Target, an oligoribonuclease from candidate phyla bacteria: MKAKFKPQRILWLDMEMTGLDPVEDFPIEVAMIVTDWGFTEIAHFEGAAHWCSKKMQARFDKNKSFWYGDGATAREQLIAQNKATKITKAQLERDILAFLDEYFDDTPILLAGNSIHQDRRFIDHWFKKFSKRLHYRMLDVSAWKVVFEGKYGKKFAKPEDHRALEDIRGSIQELQYYLKKVKS

Starting nanobody (VHH): EVQLVESGGGLVKPGGSLRLSCAASGFTFSDYKMAWFRQAPGKEREFVSAITRGGRTYYVDSVKGRFTISRDNAKNSLYLQMNSLRAEDTAVYYCAALPGDSKPGYEYYYWGQGTLVTVSS

This is the structural model for those sequences.
């Protein structure tokens, strides 16, 4: 008898997006880490797609309080990356699927991260085949954050990160911090 | 209740200096990134400067080298030292706060009422 959803591995993800609107904004960069329940990094992925520079600039201008504020360095790096890459959105999705096929079987994949619901909206809109690989349940570290800050007054001091894989490693460390506070 | 209360605005001649302050209450100040925005009459509010929880600072190009943002977590206070003021710096200046771990695209959550800075001959 098989359990319906008992994942052996966790897909940690962070996207760099131009903003919060999954329809109008673009998923510029995708980073992923595969772990088991011991939180040991098994593999990682980084990929970016090329977007029309004018459309991308319009979204930076729409979200200017961040992108011309404390996000300005990240914006400059993403513009340079966009000029350098020739990878299409469709090719990025194929690369993602190939990575998933290497590290996961045909069962639905547990997606994890901080405020991962926002990344999920972009996946569901822009990456239909990727979306079909994911289980509807997600491991959202931000839910743990809300409980520990609200109920226990405990906070995790996540490092100020620039991008991508280091943000994900911070999310993994954050969950481990909370798990250490829970008695078994 | 969250409050951000700006002070230190006034009338100053071109080339002069002002120091703005923002007193914060109702939230854990050290967990927030803080920013100054300004709005000139008839124009949209624009970013001026920000400071992260860890003290990293950012400035719009037009004020870089003239303005210095700082924070004092013990006093729950944010500051903006404005030097070499120009007529185009005339605006209402607003203090704003956003949780330090917010993702890109979130607007600042809390805003003050503003303090007027007028730079005039």
């Amino acid at each position: 008898m098989k359990a319906k959803f008992k994942p052996q591995r966790i897909l940690w993800l962070d996207m760099e997006m131009t903003g919060l609107d999954p329809v109008e904004d673009f998923p510029i960069e995708v980073a992923m880490i595969v772990t088991d329940w011991g939180f040991t990094e098994i593999a990682h992925f980084e990929g970016a797609a090329h977007w029309c520079s004018k459309k991308m600039q319009a979204r930076f201008d729409k979200n200017k309080s961040f992108w011309y504020g404390d996000g300005a360095t990240a914006r400059e790096q993403l513009i340079a990356q966009n000029k350098a890459t020739k990878i299409t959105k469709a090719q990025l999705e194929r690369d993602i699927l190939a990575f998933l096929d290497e590290y996961f079987d045909d069962t639905p994949i547990l997606l994890a991260g901080n405020s991962i619901h926002q990344d999920r909206r972009f996946i569901d809109h822009w990456f239909k085949k990727f979306s079909k690989r994911l289980h509807y349940r997600m491991l959202d570290v931000s839910a743990w954050k809300v409980v520990f800050e609200g109920k226990y007054g405990k906070k995790f001091a996540k490092p100020e990160d620039h991008r991508a894989l280091e943000d994900i490693r911070g999310s993994i460390q954050e969950l481990q911090y909370y798990l250490k506070k829970v008695k078994s | 209740e969250v409050q951000l209360v700006e002070s230190g605005g006034g009338l100053v001649k071109p080339g002069g200096s002002l120091r703005l302050s923002c007193a914060a209450s109702g939230f854990t100040f050290s967990d927030y990134k803080m920013a100054w925005f300004r709005q000139a009459p008839g124009k949209e509010r624009e970013f001026v400067s920000a400071i992260t929880r860890g003290g990293r600072t950012y400035y719009v190009d037009s004020v870089k080298g003239r303005f210095t943002i700082s924070r004092d977590n013990a006093k729950n206070s944010l500051y903006l030292q404005m030097n070499s003021l120009r007529a185009e710096d005339t605006a209402v200046y607003y203090c704003a706060a956003l949780p330090g771990d917010s993702k890109p695209g979130y607007e600042y959550y809390y805003w003050g009422q503003g303090t007027l800075v007028t730079v005039s001959s």

The site has both charged and nonpolar parts. From CDR3, binder K103 forms salt bridges with target D14 and D119, while binder P104 and Y106 rest against target F66, W67 and L20. Binder D31, K33 and D101 pair with target K155, D70 and K145, respectively. CDR2 reaches target G69, D70 and E160, and framework residues F37 and F47 cover target S65, Y68 and G69.

Numbering is sequential along each chain and follows no antibody scheme. Every structure and binding outcome here comes from computation, with no experimental measurement. Mutations are all in the binder, and each variant is compared with the baseline, the best design so far.

## Variant 1: R53→K/Y108→F

R53 in CDR2 grazes target K158 and E160, and Y108 in CDR3 grazes target S65. This conservative pair of mutations is predicted to destabilize the complex. No reliable binding geometry emerges, and the faint original contacts do not explain the loss.

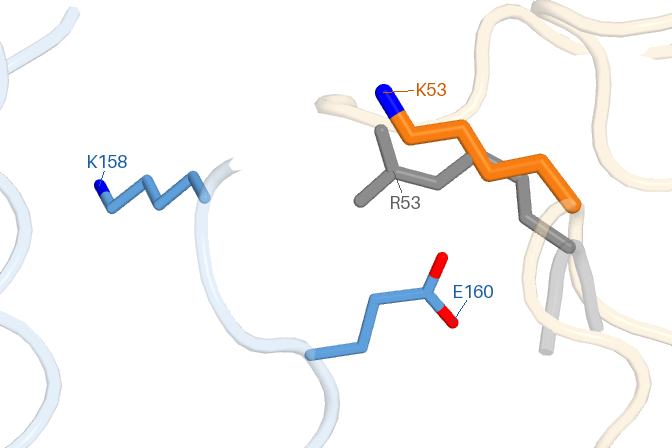
R53→K near target K158 and E160, with the old side chain gray, the new one orange and target residues blue. Here and below, any dashes link polar atoms that lie close in one sampled model; a bond that most other predictions lack is treated as absent in the text.

## Variant 2: D31→N

D31 in CDR1 lies against target K155 and forms a salt bridge with it. The calculation disfavors the amide. The variant cannot be placed with confidence, but since asparagine keeps the shape and drops the charge, a lost ion pair is the likely cause.

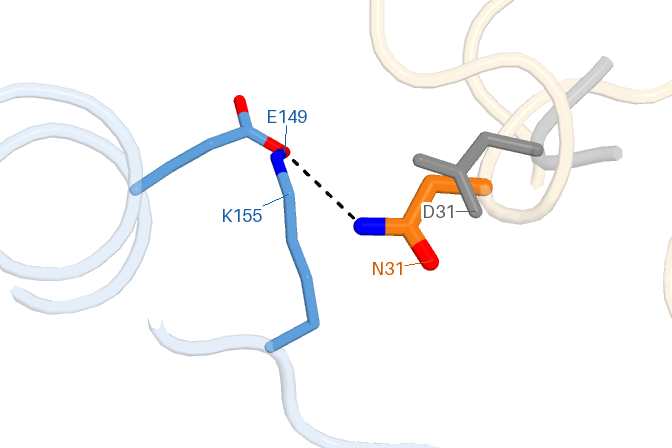
D31→N with target E149 and K155.

## Variant 3: R53→D/R56→K

Both CDR2 arginines brush target E160, and R53 also brushes target K158. Together the mutations are expected to enhance affinity, and they enter the baseline.

D53 forms a salt bridge with target K155, while K56 stays marginal. Elsewhere, binder A50 and D101 gain packing on target D70 and K145, and binder Y58 leaves target G69. The new ion pair may outweigh the closeness of D53 to acidic E160, though neither mutation is tested alone.

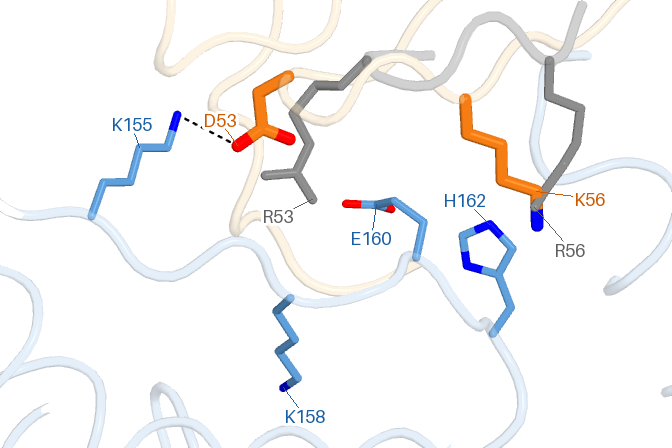
R53→D/R56→K with target K155, K158, E160 and H162.

## Variant 4: Y108→R

In this baseline, Y108 rests on target S65, makes a backbone hydrogen bond with it, and also hydrogen bonds to target D70. Arginine is predicted to destabilize the complex severely. The model finds no dependable pose, which suggests that a flexible cation cannot stand in for the phenol ring, even near an acid.

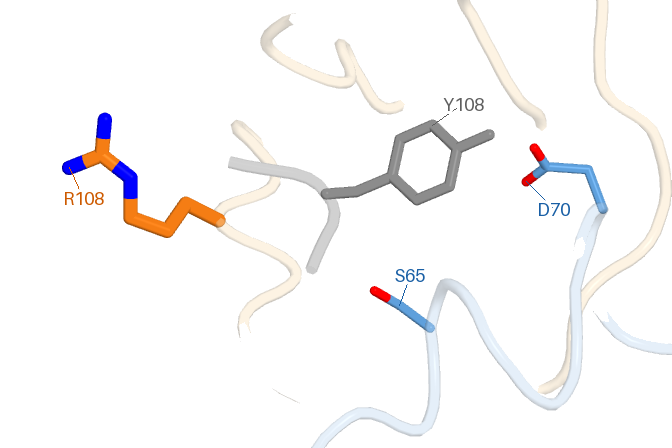
Y108→R laid onto the baseline's pose, with target S65 and D70.

## Variant 5: Y106→M

Y106 in CDR3 leans on L20 in a target loop. With methionine, predicted affinity is essentially unchanged, and the baseline stays. M106 meets the same leucine, so this contact seems to accept a nonpolar side chain without a ring.

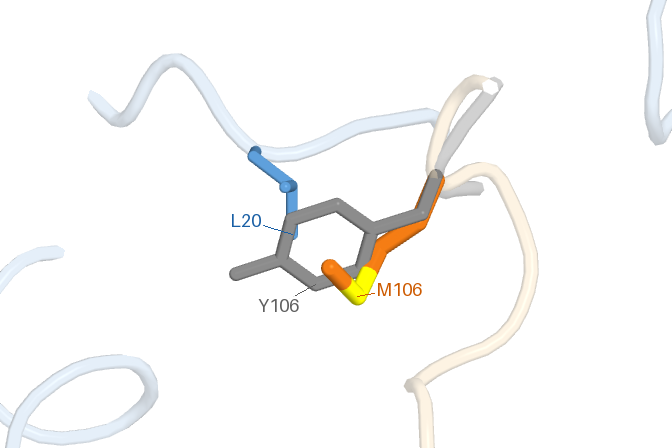
Y106→M with target L20.

## Variant 6: Y106→F

The same tyrosine, against target L20, now loses only its hydroxyl. The calculation is indifferent, and tyrosine is retained. F106 keeps the L20 contact, implying that the hydroxyl adds little in this setting.

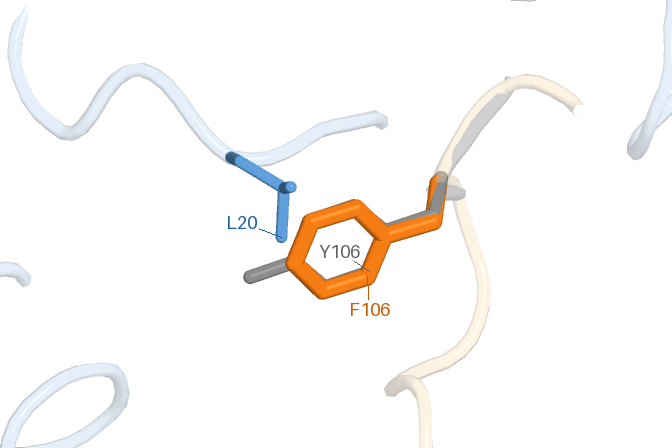
Y106→F with target L20.

## Variant 7: D31→K/K103→S

D31 pairs with target K155 but sits near acidic target E149. K103 bridges target D14 and D119, hydrogen bonds to the backbone of target N114, and lies along target S115 and Q118. The double mutation is expected to reduce affinity sharply.

No trustworthy complex results. Serine is probably too short, as well as uncharged, to satisfy the two acids, and K31 may repel K155. The two effects cannot be separated.

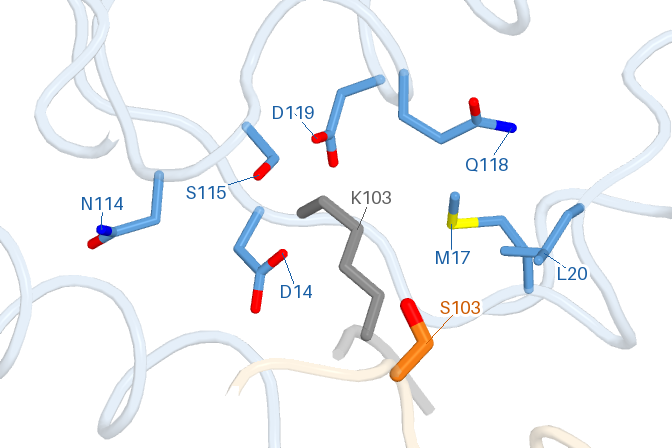
K103→S laid onto the baseline's pose, with target D14, N114, S115, Q118 and D119.

## Variant 8: P104→H

P104 in CDR3 sits against F66 on a target helix. Histidine is predicted to stabilize the complex and is carried forward.

H104 only skims target M17 and L20, while binder K56 gains a salt bridge with target D161. Such light local contacts explain little, although removing proline's backbone constraint may let the loop settle differently.

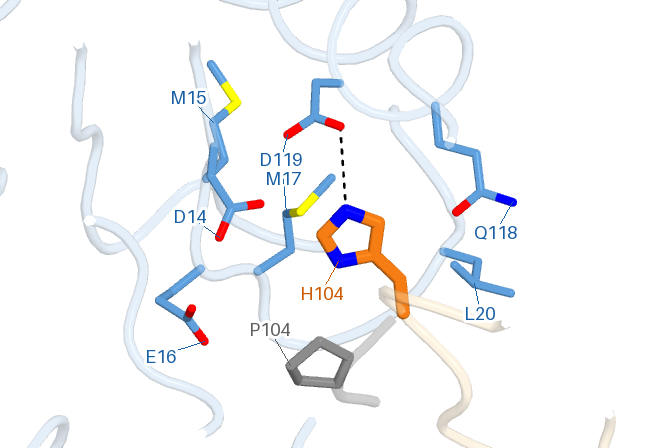
P104→H with target D14, M17, L20, Q118 and D119.

## Variant 9: G100→Q/D101→Y

In CDR3, G100 has no consistent partner, and D101 lies against target K145. This variant is disfavored by the calculation.

Q100 and Y101 make only glancing contact with target E160 and S115, respectively, and binder K56 gains a hydrogen bond to the E160 backbone. Losing an acid beside K145, or losing glycine's flexibility, could account for the result.

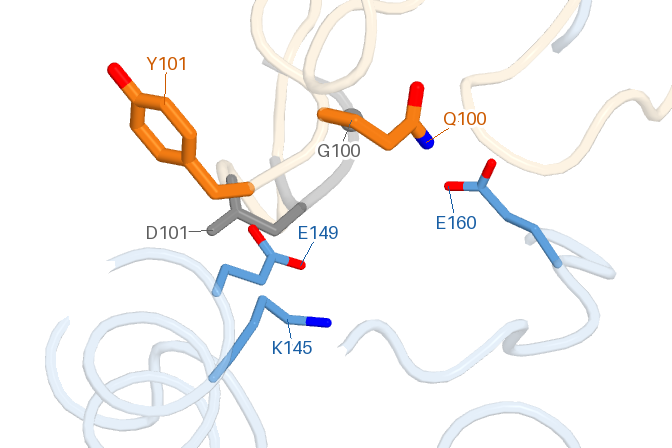
G100→Q/D101→Y with target K145, E149 and E160.

## Variant 10: H104→F

H104 is in loose contact with target M17 and L20. The calculation favors phenylalanine, which joins the baseline.

F104 packs against target M17, L20, S115 and Q118. A nonpolar ring probably fits this partly hydrophobic surface better than imidazole does, enough to offset lost contacts between binder S30 and target K155 and between binder T52 and target E160.

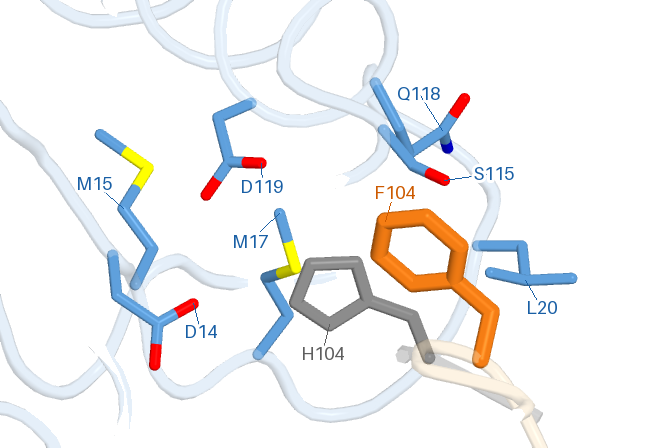
H104→F with target M17, L20, S115 and Q118.

## Variant 11: Y58→R

Y58 in CDR2 rests on target D70. A large drop in affinity is expected with arginine.

Yet R58 keeps that packing and adds hydrogen bonds to the D70 backbone and target T73, while binder Y108 gains one to D70. These contacts do not explain the outcome: extra hydrogen bonds need not mean a better interface.

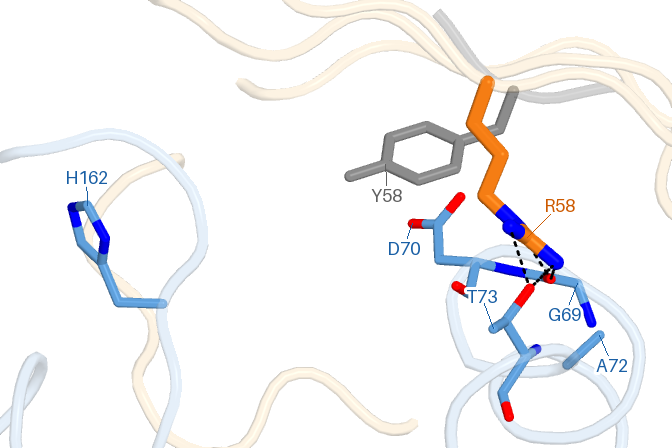
Y58→R with target G69, D70, A72, T73 and H162.

## Variant 12: D101→W/F104→H

D101 now forms a salt bridge with target K145, touches target K158 and lies near target E149. F104 covers target M17, L20, S115 and Q118. Replacing both is strongly disfavored by the calculation.

The binding mode becomes uncertain. Histidine has already ranked below phenylalanine at 104, and exchanging a paired acid for bulky tryptophan may add to the cost.

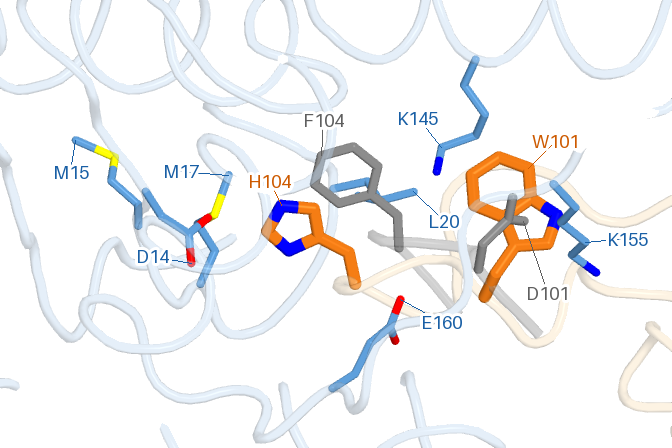
D101→W/F104→H with target M17, L20, K145, K155 and E160.

## Variant 13: S102→E/Y106→F

S102 in CDR3 makes no lasting target contact. Y106 by now nestles among target T18, G19, L20, N63, F66 and W67, with a hydrogen bond to the backbone of target M17. The pair is predicted to stabilize the complex, and both mutations are kept.

F106 retains those neighbors and trades the hydrogen bond for packing on M17. E102 finds no steady partner, but binder D101 gains a salt bridge with target K155. Since Y106→F alone was neutral on an earlier baseline, the gain could reflect the ring's more enclosed setting, an indirect effect of E102, or both.

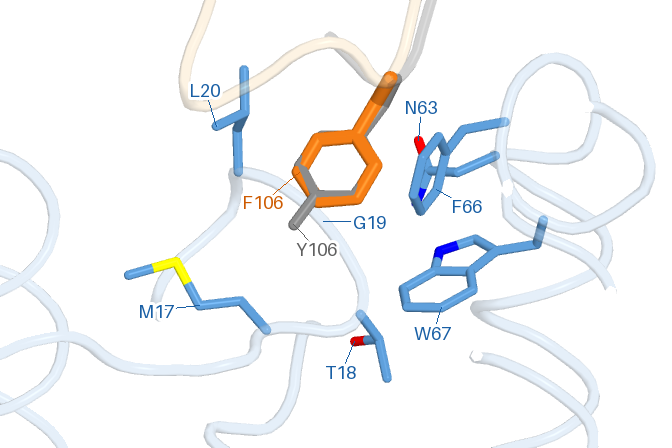
Y106→F with target M17, T18, G19, L20, N63, F66 and W67.

## Variant 14: F106→H/E107→K

F106 sits between the target's M17–L20 stretch and its N63, F66 and W67, whereas binder E107 has no stable contact. These mutations are expected to reduce affinity greatly. No convincing pose remains. A polar ring may suit the nonpolar surroundings poorly, although the charge reversal could also contribute.

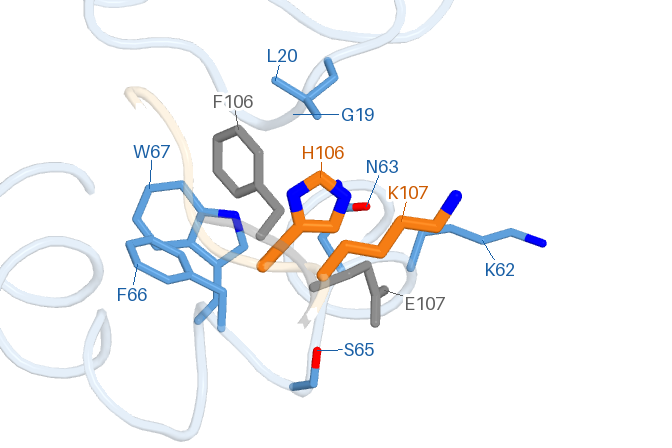
F106→H/E107→K with target G19, L20, N63, F66 and W67.

## Variant 15: K33→D/G105→A

K33 in CDR1 forms a salt bridge with target D70, and G105 in CDR3 just reaches target F66. The calculation predicts a much less stable complex.

D33 still lies against D70, now acid against acid, while A105 touches F66 as lightly as glycine did. Repulsion is the likelier cause, but alanine could also strain the loop.

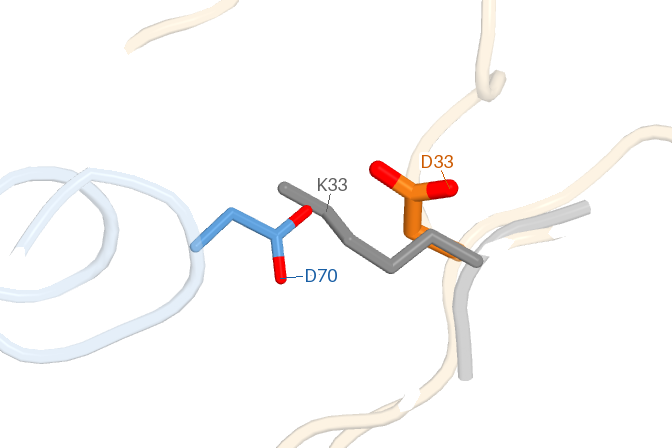
K33→D with target D70.

## What this target wants

Variant 13 is the best design overall and is strongly favored over the start by the calculation. It carries R53→D/R56→K/S102→E/P104→F/Y106→F.

Final nanobody: EVQLVESGGGLVKPGGSLRLSCAASGFTFSDYKMAWFRQAPGKEREFVSAITDGGKTYYVDSVKGRFTISRDNAKNSLYLQMNSLRAEDTAVYYCAALPGDEKFGFEYYYWGQGTLVTVSS

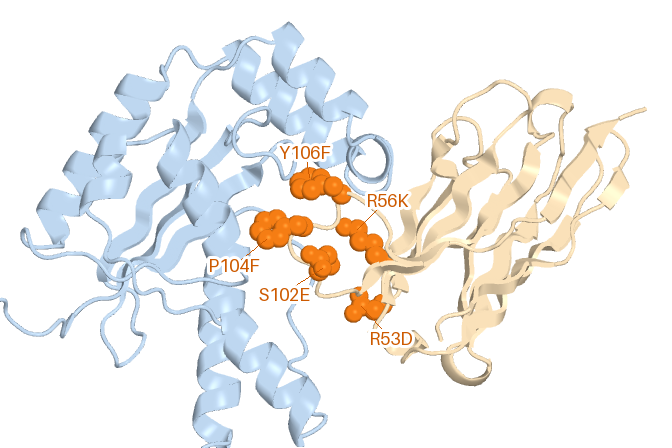
The whole final complex, with the target pale blue, the binder pale orange and side chains that differ from the start as orange spheres.

The predictions favor nonpolar rings in CDR3: binder F104 against target M17, L20, S115 and Q118, and binder F106 between the target's M17–L20 stretch and its F66 and W67. Position 106 also tolerates tyrosine or methionine in an earlier background. Alongside, binder F37, F47 and Y58 cover target S65 and Y68–D70.

Around this packing, the predictions favor complementary charges: binder K103 for target D14 and D119, binder K33 for target D70, and acids at binder 31 and 101 for target K155 and K145. Framework E44 adds a salt bridge to target K64. Binder D53, K56 and E102 come from favored double mutations, but none is a main contact in the final model.

The changes to avoid, by these predictions, are arginine in place of binder Y58 or Y108 and removal of the charge at 31. Losing the charges at 33, 101 or 103, or placing histidine at 106, also looks unfavorable, though that evidence comes only from paired mutations.